# Substitutions in a nanobody directed at YybR

An arginine stands out from the leucine-rich, mostly helical site considered here on YybR, a putative helix-turn-helix transcriptional regulator from Actinomycetes. All structures are computed, and effects on binding are judged from these models rather than measured.

Target sequence: MLVLAALTESDYRFNALRRRVDGVSERMLAQTLQTLERDGLIVRTVLETIPPKVEYSLTPLGREVGSRLTDLIELIEGSMPAVLEARAEHDAR

Starting nanobody: QVQLQESGGGLVQAGGSLRLSCAASRSSSLTILTNWYRQPPGMQRELVATIWIDGVITYADSVKGRFTISRDRARNTVYLQMNSLKPEDTGVYYCNALFLNLRTLILAFYWGQGTQVTVSS

This is the structural model for those sequences.
Amino acid sequence: MLVLAALTESDYRFNALRRRVDGVSERMLAQTLQTLERDGLIVRTVLETIPPKVEYSLTPLGREVGSRLTDLIELIEGSMPAVLEARAEHDAR
Amino acid sequence: QVQLQESGGGLVQAGGSLRLSCAASRSSSLTILTNWYRQPPGMQRELVATIWIDGVITYADSVKGRFTISRDRARNTVYLQMNSLKPEDTGVYYCNALFLNLRTLILAFYWGQGTQVTVSS
């Protein structure tokens, strides 16, 4: 599960996003979020300062990218049997 | 690591044409979108054109009808055809692309080094 794809579902706080994106370390997720923010794909919003509450959401560009990533993931997952069959047929030629 | 290389810039008379190319190195990556930007002398970079993986294309108003973005998937190359060039089109043209690496799942923008376009009156 890609971070941007998860954010198309809803906004997330860090720990909720880490649970949604299985197998990502805290350090890796933090680095990914910094890169996405720097590249203008997400916004980091401070909801409260005491106690600190931070939420991540898509920018308009991030939503355009995220929507296409979600479509590609769904296409790949739905097409795997047909892709494997086509490769086997091609290689048998 | 994906590398982008622009080519096709040069000096041209007003009213002339140039075709810029942005070649991507081969990699295990999908190109989500490719942008052309330009930086006129003494000004900030401005977006010129975008082509998305699904074929959606957008242009800046200043170049609509004169510039055409296209791609050749077999060569991993995106083109910017620039017709009816004006002195105002002078600047360094950069390609910029968002790649998804299929092995690592890293999603990142990459920039070319730029190619100079000079339109003389």
């Amino acid at each position: 599960m890609l971070v941007l794809a998860a954010l198309t579902e809803s906004d997330y706080r860090f720990n909720a996003l880490r649970r949604r994106v299985d197998g990502v370390s805290e350090r890796m997720l933090a680095q990914t979020l910094q890169t996405l923010e720097r590249d203008g794909l997400i916004v980091r919003t401070v909801l409260e300062t005491i106690p600190p509450k931070v939420e991540y959401s898509l920018t308009p560009l991030g939503r355009e990218v995220g929507s296409r990533l979600t479509d590609l993931i769904e296409l790949i997952e739905g097409s795997m049997p047909a892709v494997l069959e086509a490769r086997a047929e091609h290689d048998a030629r | 690591q994906v590398q982008l290389q622009e080519s096709g810039g040069g000096l041209v008379q007003a009213g002339g044409s140039l075709r810029l190319s942005c070649a991507a190195s081969r990699s295990s990556s999908l190109t989500i979108l490719t942008n052309w930007y330009r930086q006129p002398p003494g000004m900030q970079r401005e977006l010129v054109a975008t082509i998305w993986i699904d074929g959606v294309i957008t242009y800046a108003d200043s170049v609509k009808g004169r510039f055409t973005i296209s791609r050749d998937r077999a060569r991993n190359t995106v083109y910017l055809q620039m017709n009816s060039l004006k002195p105002e089109d002078t600047g360094v043209y950069y390609c910029n692309a968002l790649f998804l690496n299929l092995r690592t799942l890293i999603l990142a923008f990459y920039w070319g080094q730029g190619t100079q376009v000079t339109v003389s009156s």

Numbering is sequential along each chain, not by an antibody scheme. Residues belong to the nanobody unless marked as the target's.

In the starting model, Ile32 of CDR1 meets target Leu69. In CDR2, Trp52 lies across target Leu61, Glu64, Val65 and Arg68, and Asp54 forms a salt bridge with that arginine. In CDR3, Leu98, Leu105 and Phe109 contact target Val65, Leu2 and Asp39, respectively. Each variant is built on the running best, initially this design.

## Leu30Phe and Leu105Lys

Phenylalanine in place of Leu30, with lysine in place of Leu105: predicted binding improves over the start. Leu30 only grazes target Leu72, whereas the larger ring rests against target Leu72 and Ile76. Lys105 keeps the contact with target Leu2, while Ile53 gains target Arg68 and Leu107 gains target Leu69. Better nonpolar coverage is a plausible cause, though neither substitution is isolated. Both are carried forward.

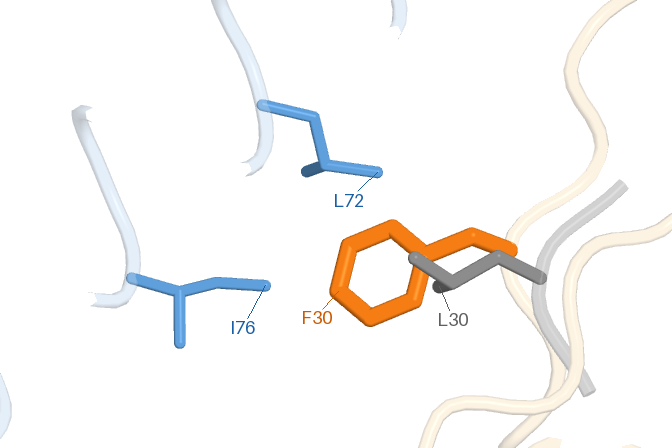
Phenylalanine in place of Leu30 beside target Leu72 and Ile76, with the old side chain gray, the new one orange and target residues blue. In every panel, a dashed line is a polar contact in that particular model; the text follows the consensus of the predictions, so the two can differ.

## Ile53Thr and Leu98Gly

Threonine in place of Ile53, with glycine in place of Leu98, is a large predicted loss. The original side chains cover target Arg68 and Val65, respectively, and the variant has no reliable placement. Both substitutions remove nonpolar surface, so either could be responsible.

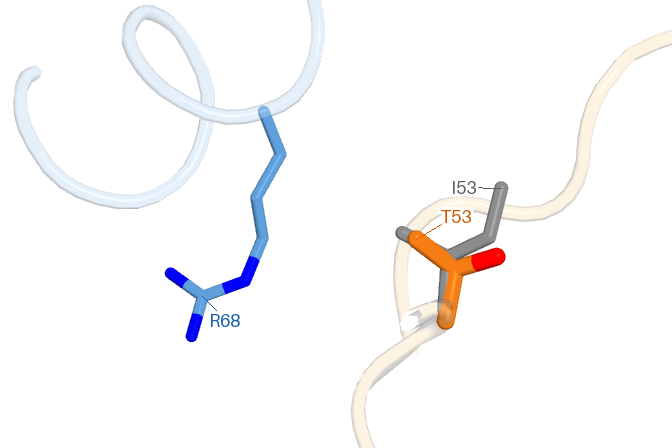
Threonine in place of Ile53, overlaid on the earlier pose near target Arg68.

## Thr104Leu and Ala108Gln

With leucine in place of Thr104 and glutamine in place of Ala108, predicted binding is enhanced. In CDR3, position 104 makes no lasting target contact before or after, and Gln108 just reaches target Asp39, which alanine does not. So light a touch hardly explains the gain. Both substitutions join the running best.

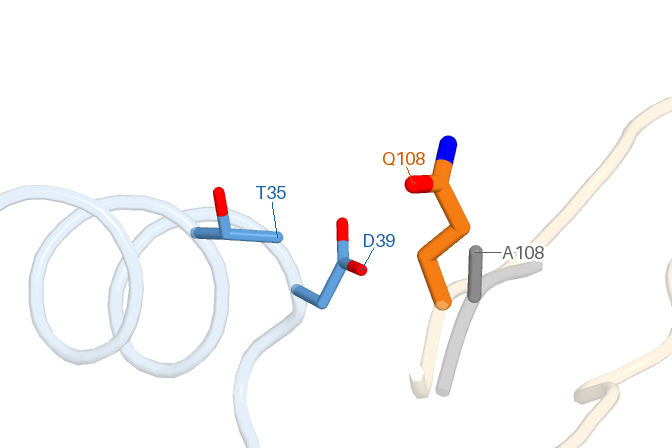
Glutamine in place of Ala108, with target Thr35 and Asp39.

## Leu102Thr and Phe109Gln

Threonine in place of Leu102, with glutamine in place of Phe109: predicted binding deteriorates sharply, and no dependable pose emerges. Leu102 of CDR3 only brushes target Ile76, while Phe109 rests against target Asp39. Losing the ring may therefore matter more, but the effects are not separated.

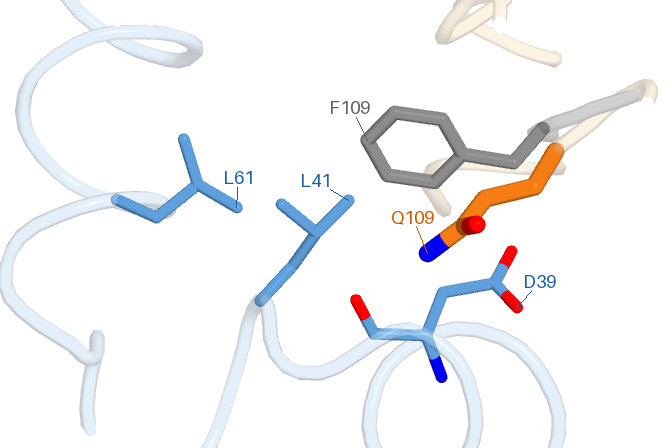
Glutamine in place of Phe109, overlaid on the earlier pose near target Asp39, Leu41 and Leu61.

## Ile53Tyr and Leu107Asp

Tyrosine in place of Ile53, with aspartate in place of Leu107, is a major setback for predicted binding, leaving the pose uncertain. In the running best, Leu107 of CDR3 lies against target Leu4 and Leu69, where burying a carboxylate should be costly. Tyrosine may also fit poorly beside target Arg68.

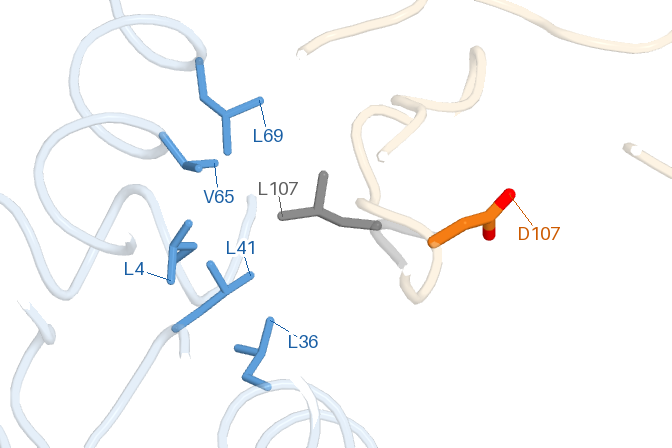
Aspartate in place of Leu107, overlaid on the earlier pose among target Leu4, Leu36, Leu41, Val65 and Leu69.

## Trp52Phe and Thr58Ser

With phenylalanine in place of Trp52 and serine in place of Thr58, predicted binding is reduced. The smaller ring keeps target Glu64 and Arg68 but loses target Leu61 and Val65. Position 58 makes no steady contact in either form, so the lost nonpolar packing is the likelier cause.

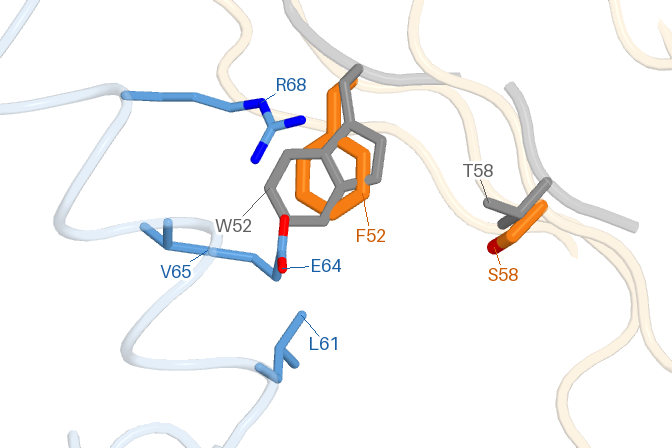
Phenylalanine in place of Trp52 and serine in place of Thr58, with target Leu61, Glu64, Val65 and Arg68.

## Ile32Ala

Alanine in place of Ile32: predicted binding falls far below the running best, with no trustworthy pose. A methyl group is probably too short to reach target Leu69 as isoleucine does.

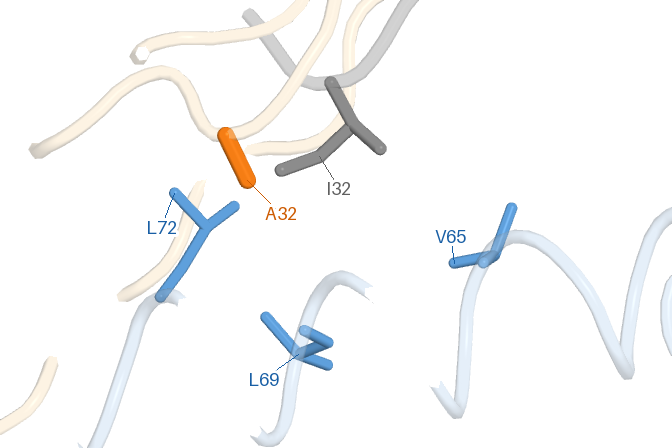
Alanine in place of Ile32, with target Val65, Leu69 and Leu72.

## Leu98Thr

Threonine in place of Leu98 is a large predicted loss, and the complex cannot be modelled with confidence. Threonine is shorter, more polar and branched nearer the backbone, so it presumably cannot reproduce leucine's fit against target Val65.

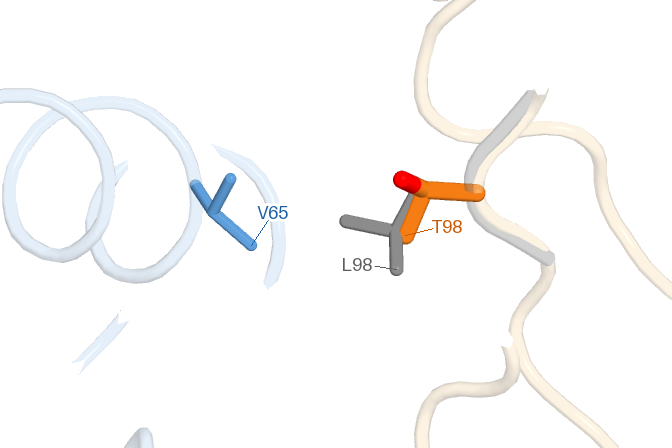
Threonine in place of Leu98, overlaid on the earlier pose near target Val65.

## Trp52Ser and Phe109Tyr

With serine in place of Trp52 and tyrosine in place of Phe109, predicted binding is greatly reduced and the pose is unresolved. Serine cannot span the target surface from Leu61 to Arg68 as tryptophan does. That could suffice, leaving the effect of a hydroxyl on the ring near target Asp39 unknown.

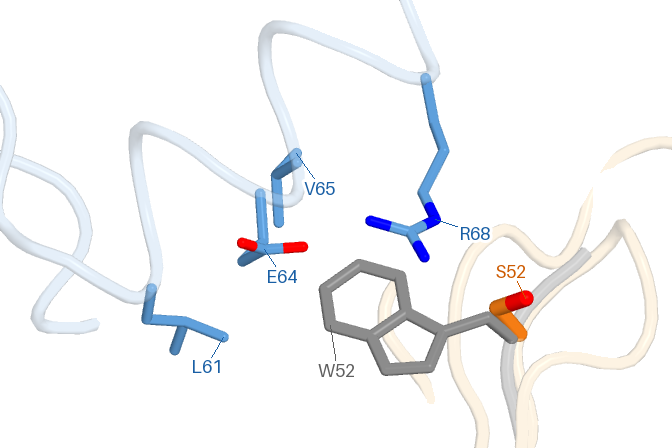
Serine in place of Trp52, overlaid on the earlier pose near target Leu61, Glu64, Val65 and Arg68.

## Phe99Leu

Leucine in place of Phe99: predicted binding improves over the running best. Neither side chain holds a target contact, but Leu98 gains target Leu41 and Phe109 gains target Leu61, while Leu107 loses target Leu69. The benefit seems indirect, perhaps a reseating of CDR3. The substitution is carried forward.

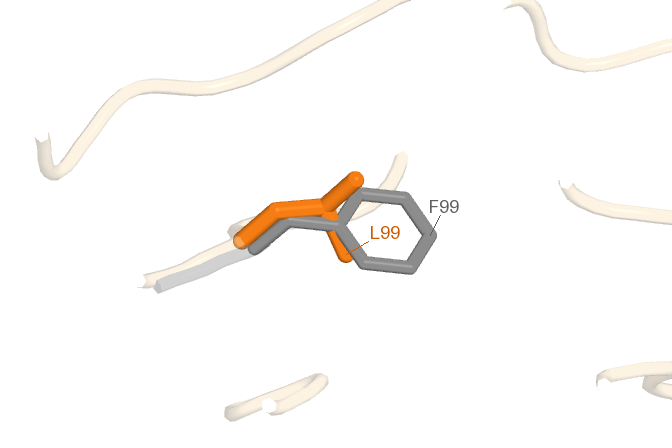
Leucine in place of Phe99, with no target residue close enough to draw.

## Ile32Gln and Leu102Phe

Glutamine in place of Ile32, with phenylalanine in place of Leu102, is a predicted loss. Phe102 sits more firmly on target Ile76 than leucine does, but polar Gln32 only skims target Leu69 and Leu72. Giving up isoleucine's packing on target Leu69 apparently outweighs the added contact.

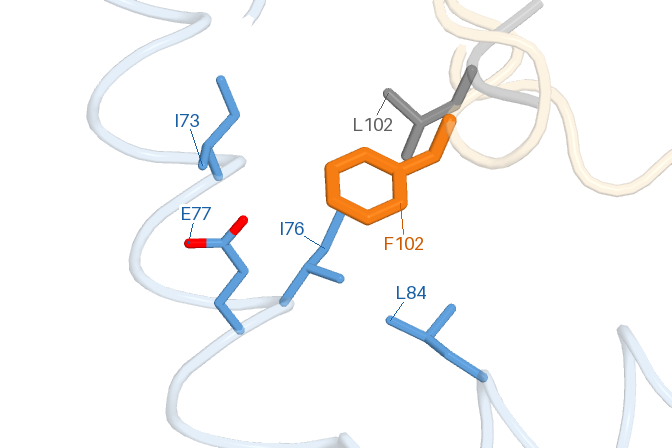
Phenylalanine in place of Leu102, with target Ile73, Ile76, Glu77 and Leu84.

## Phe109Ile

With isoleucine in place of Phe109, predicted binding drops steeply and no reliable pose remains. Phe109 lies against target Asp39 and Leu61, and its backbone hydrogen-bonds to that aspartate. Isoleucine is also nonpolar, which suggests that the ring's reach or flat shape matters.

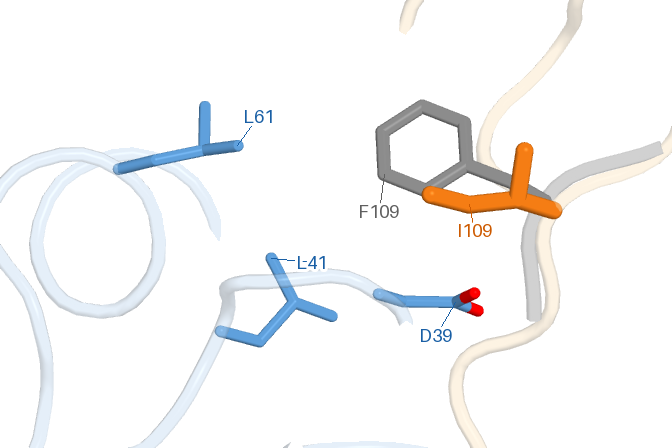
Isoleucine in place of Phe109, overlaid on the earlier pose near target Asp39, Leu41 and Leu61.

## Ile53Gln and Leu107Tyr

Glutamine in place of Ile53, with tyrosine in place of Leu107: predicted binding deteriorates markedly, and placement becomes uncertain. Glutamine makes the contact surface for target Arg68 more polar, and tyrosine may be too bulky where leucine meets target Leu4. Neither position is varied alone, so the cause remains open.

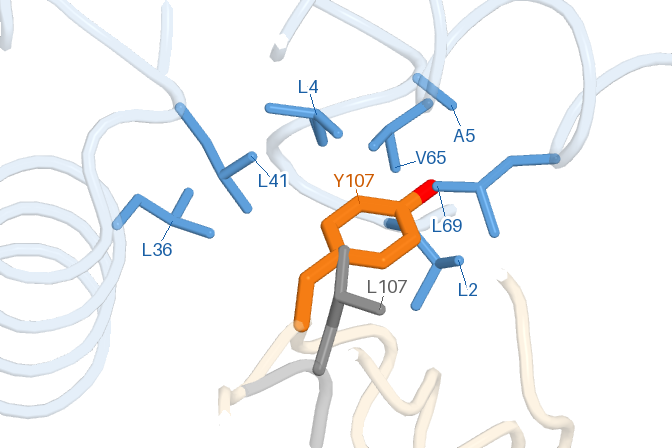
Tyrosine in place of Leu107, overlaid on the earlier pose among target Leu2, Leu4, Ala5, Leu36, Leu41, Val65 and Leu69.

## Leu33Val and Asp54Glu

Valine in place of Leu33, with glutamate in place of Asp54, is a large predicted loss. Glu54 preserves the salt bridge to target Arg68, but Val33 in CDR1 loses leucine's light touch on target Val65. Ile53 shifts from target Arg68 to Leu72, Leu98 loses target Leu41, and Leu107 regains target Leu69. Either substitution could drive this rearrangement.

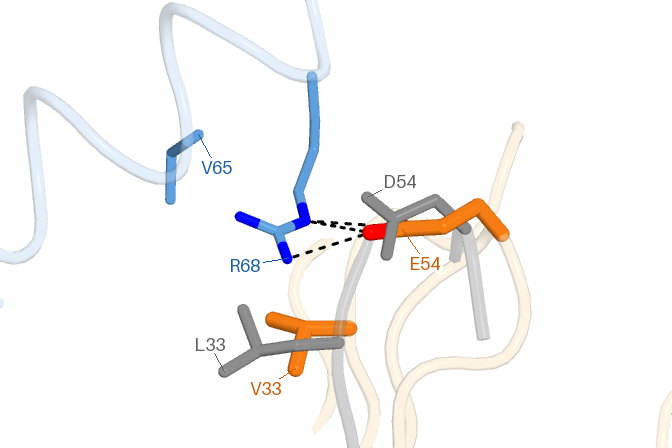
Glutamate in place of Asp54 and valine in place of Leu33, with target Val65 and Arg68.

## Leu98Ile and Leu102Val

With isoleucine in place of Leu98 and valine in place of Leu102, predicted binding is much reduced, without a credible pose. Moving the branch point at 98 may spoil the fit against target Leu41 and Val65, although shortening Leu102 near target Ile76 could contribute.

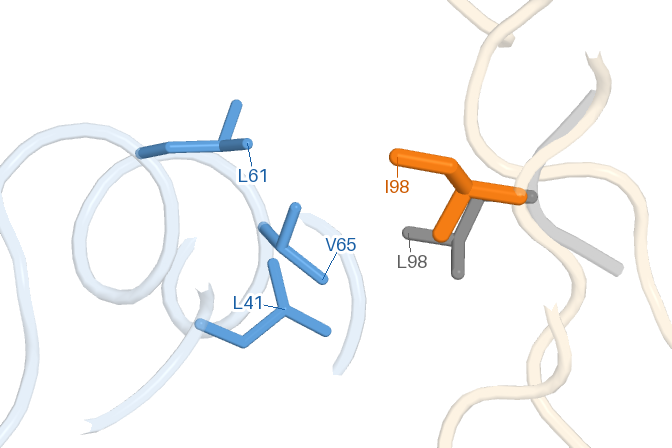
Isoleucine in place of Leu98, overlaid on the earlier pose near target Leu41, Leu61 and Val65.

## Leu33Gly

Glycine in place of Leu33: predicted binding deteriorates severely. Beyond the faint contact with target Val65, Leu98 loses target Leu41, Leu107 loses target Leu4, and Phe109 loses its hydrogen bond to target Asp39. Leu100 and Leu107 settle on target Leu69 instead. Leu33 may thus support CDR3, consistent with the shifts in the valine variant.

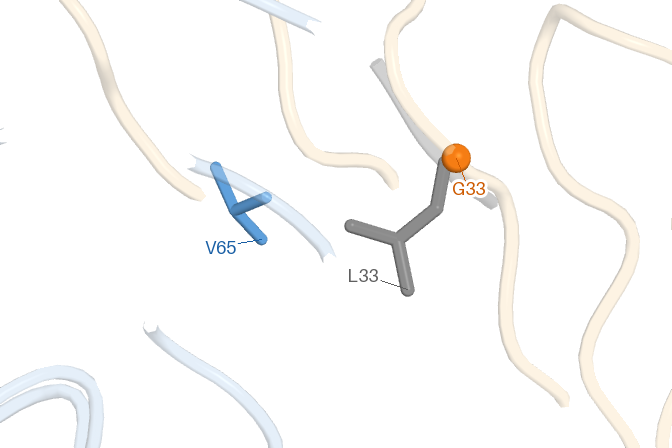
Glycine in place of Leu33, with target Val65.

## Lys105Gly and Gln108Ser

Glycine in place of Lys105, with serine in place of Gln108, is a predicted loss. Gly105 scarcely reaches target Leu2, and Ser108 gives up light contacts with target Thr35 and Asp39. Leu100 gains target Leu69, but Leu98 loses target Leu41, Leu107 loses target Leu4, and Phe109 loses its hydrogen bond. The smaller side chains may loosen CDR3.

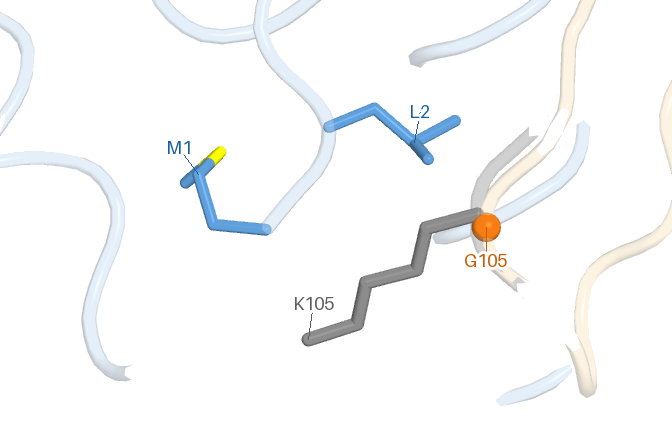
Glycine in place of Lys105, with target Met1 and Leu2.

## Leu98Tyr

With tyrosine in place of Leu98, predicted binding is strongly reduced and no pose is convincing. The ring probably crowds the space by target Leu41 and Val65. Smaller replacements also fare poorly, suggesting a need for leucine's particular shape.

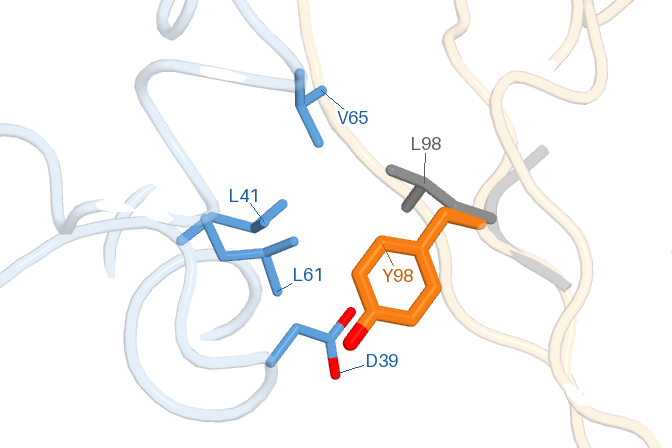
Tyrosine in place of Leu98, overlaid on the earlier pose near target Asp39, Leu41, Leu61 and Val65.

## The resulting design

The overall best carries Phe30, Leu99, Leu104, Lys105 and Gln108. Its modelled interface is confident, and its predicted binding is far better than that of the start.

Final nanobody: QVQLQESGGGLVQAGGSLRLSCAASRSSSFTILTNWYRQPPGMQRELVATIWIDGVITYADSVKGRFTISRDRARNTVYLQMNSLKPEDTGVYYCNALLLNLRLKILQFYWGQGTQVTVSS

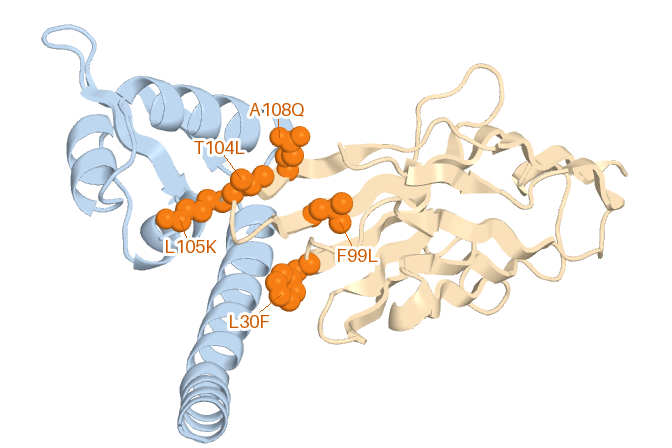
The final complex, with the target pale blue, the nanobody pale orange and side chains differing from the start as orange spheres.

## What the target asks of a binder

The predictions favor closely fitted nonpolar side chains. The clearest cases are Ile32 against target Leu69, Leu98 against target Leu41 and Val65, and the ring of Phe109 against target Asp39 and Leu61, with its backbone hydrogen bond. Leucine is also favored at 33 and 99, probably for shaping the loops.

Paired substitutions lend less direct support to broad aromatics at 30, over target Leu72 and Ile76, and at 52, where tryptophan spans the surface from target Leu61 to Arg68. The same holds for Ile53 and Asp54 around target Arg68, Leu107 at target Leu4, and a long side chain at 105, which shares target Leu2 with Leu100.

The models disfavor shrinking these side chains, adding polarity or charge at 32, 98 or 107, and enlarging Leu98. An added contact or a preserved salt bridge does not ensure better predicted binding when the surrounding packing is disturbed.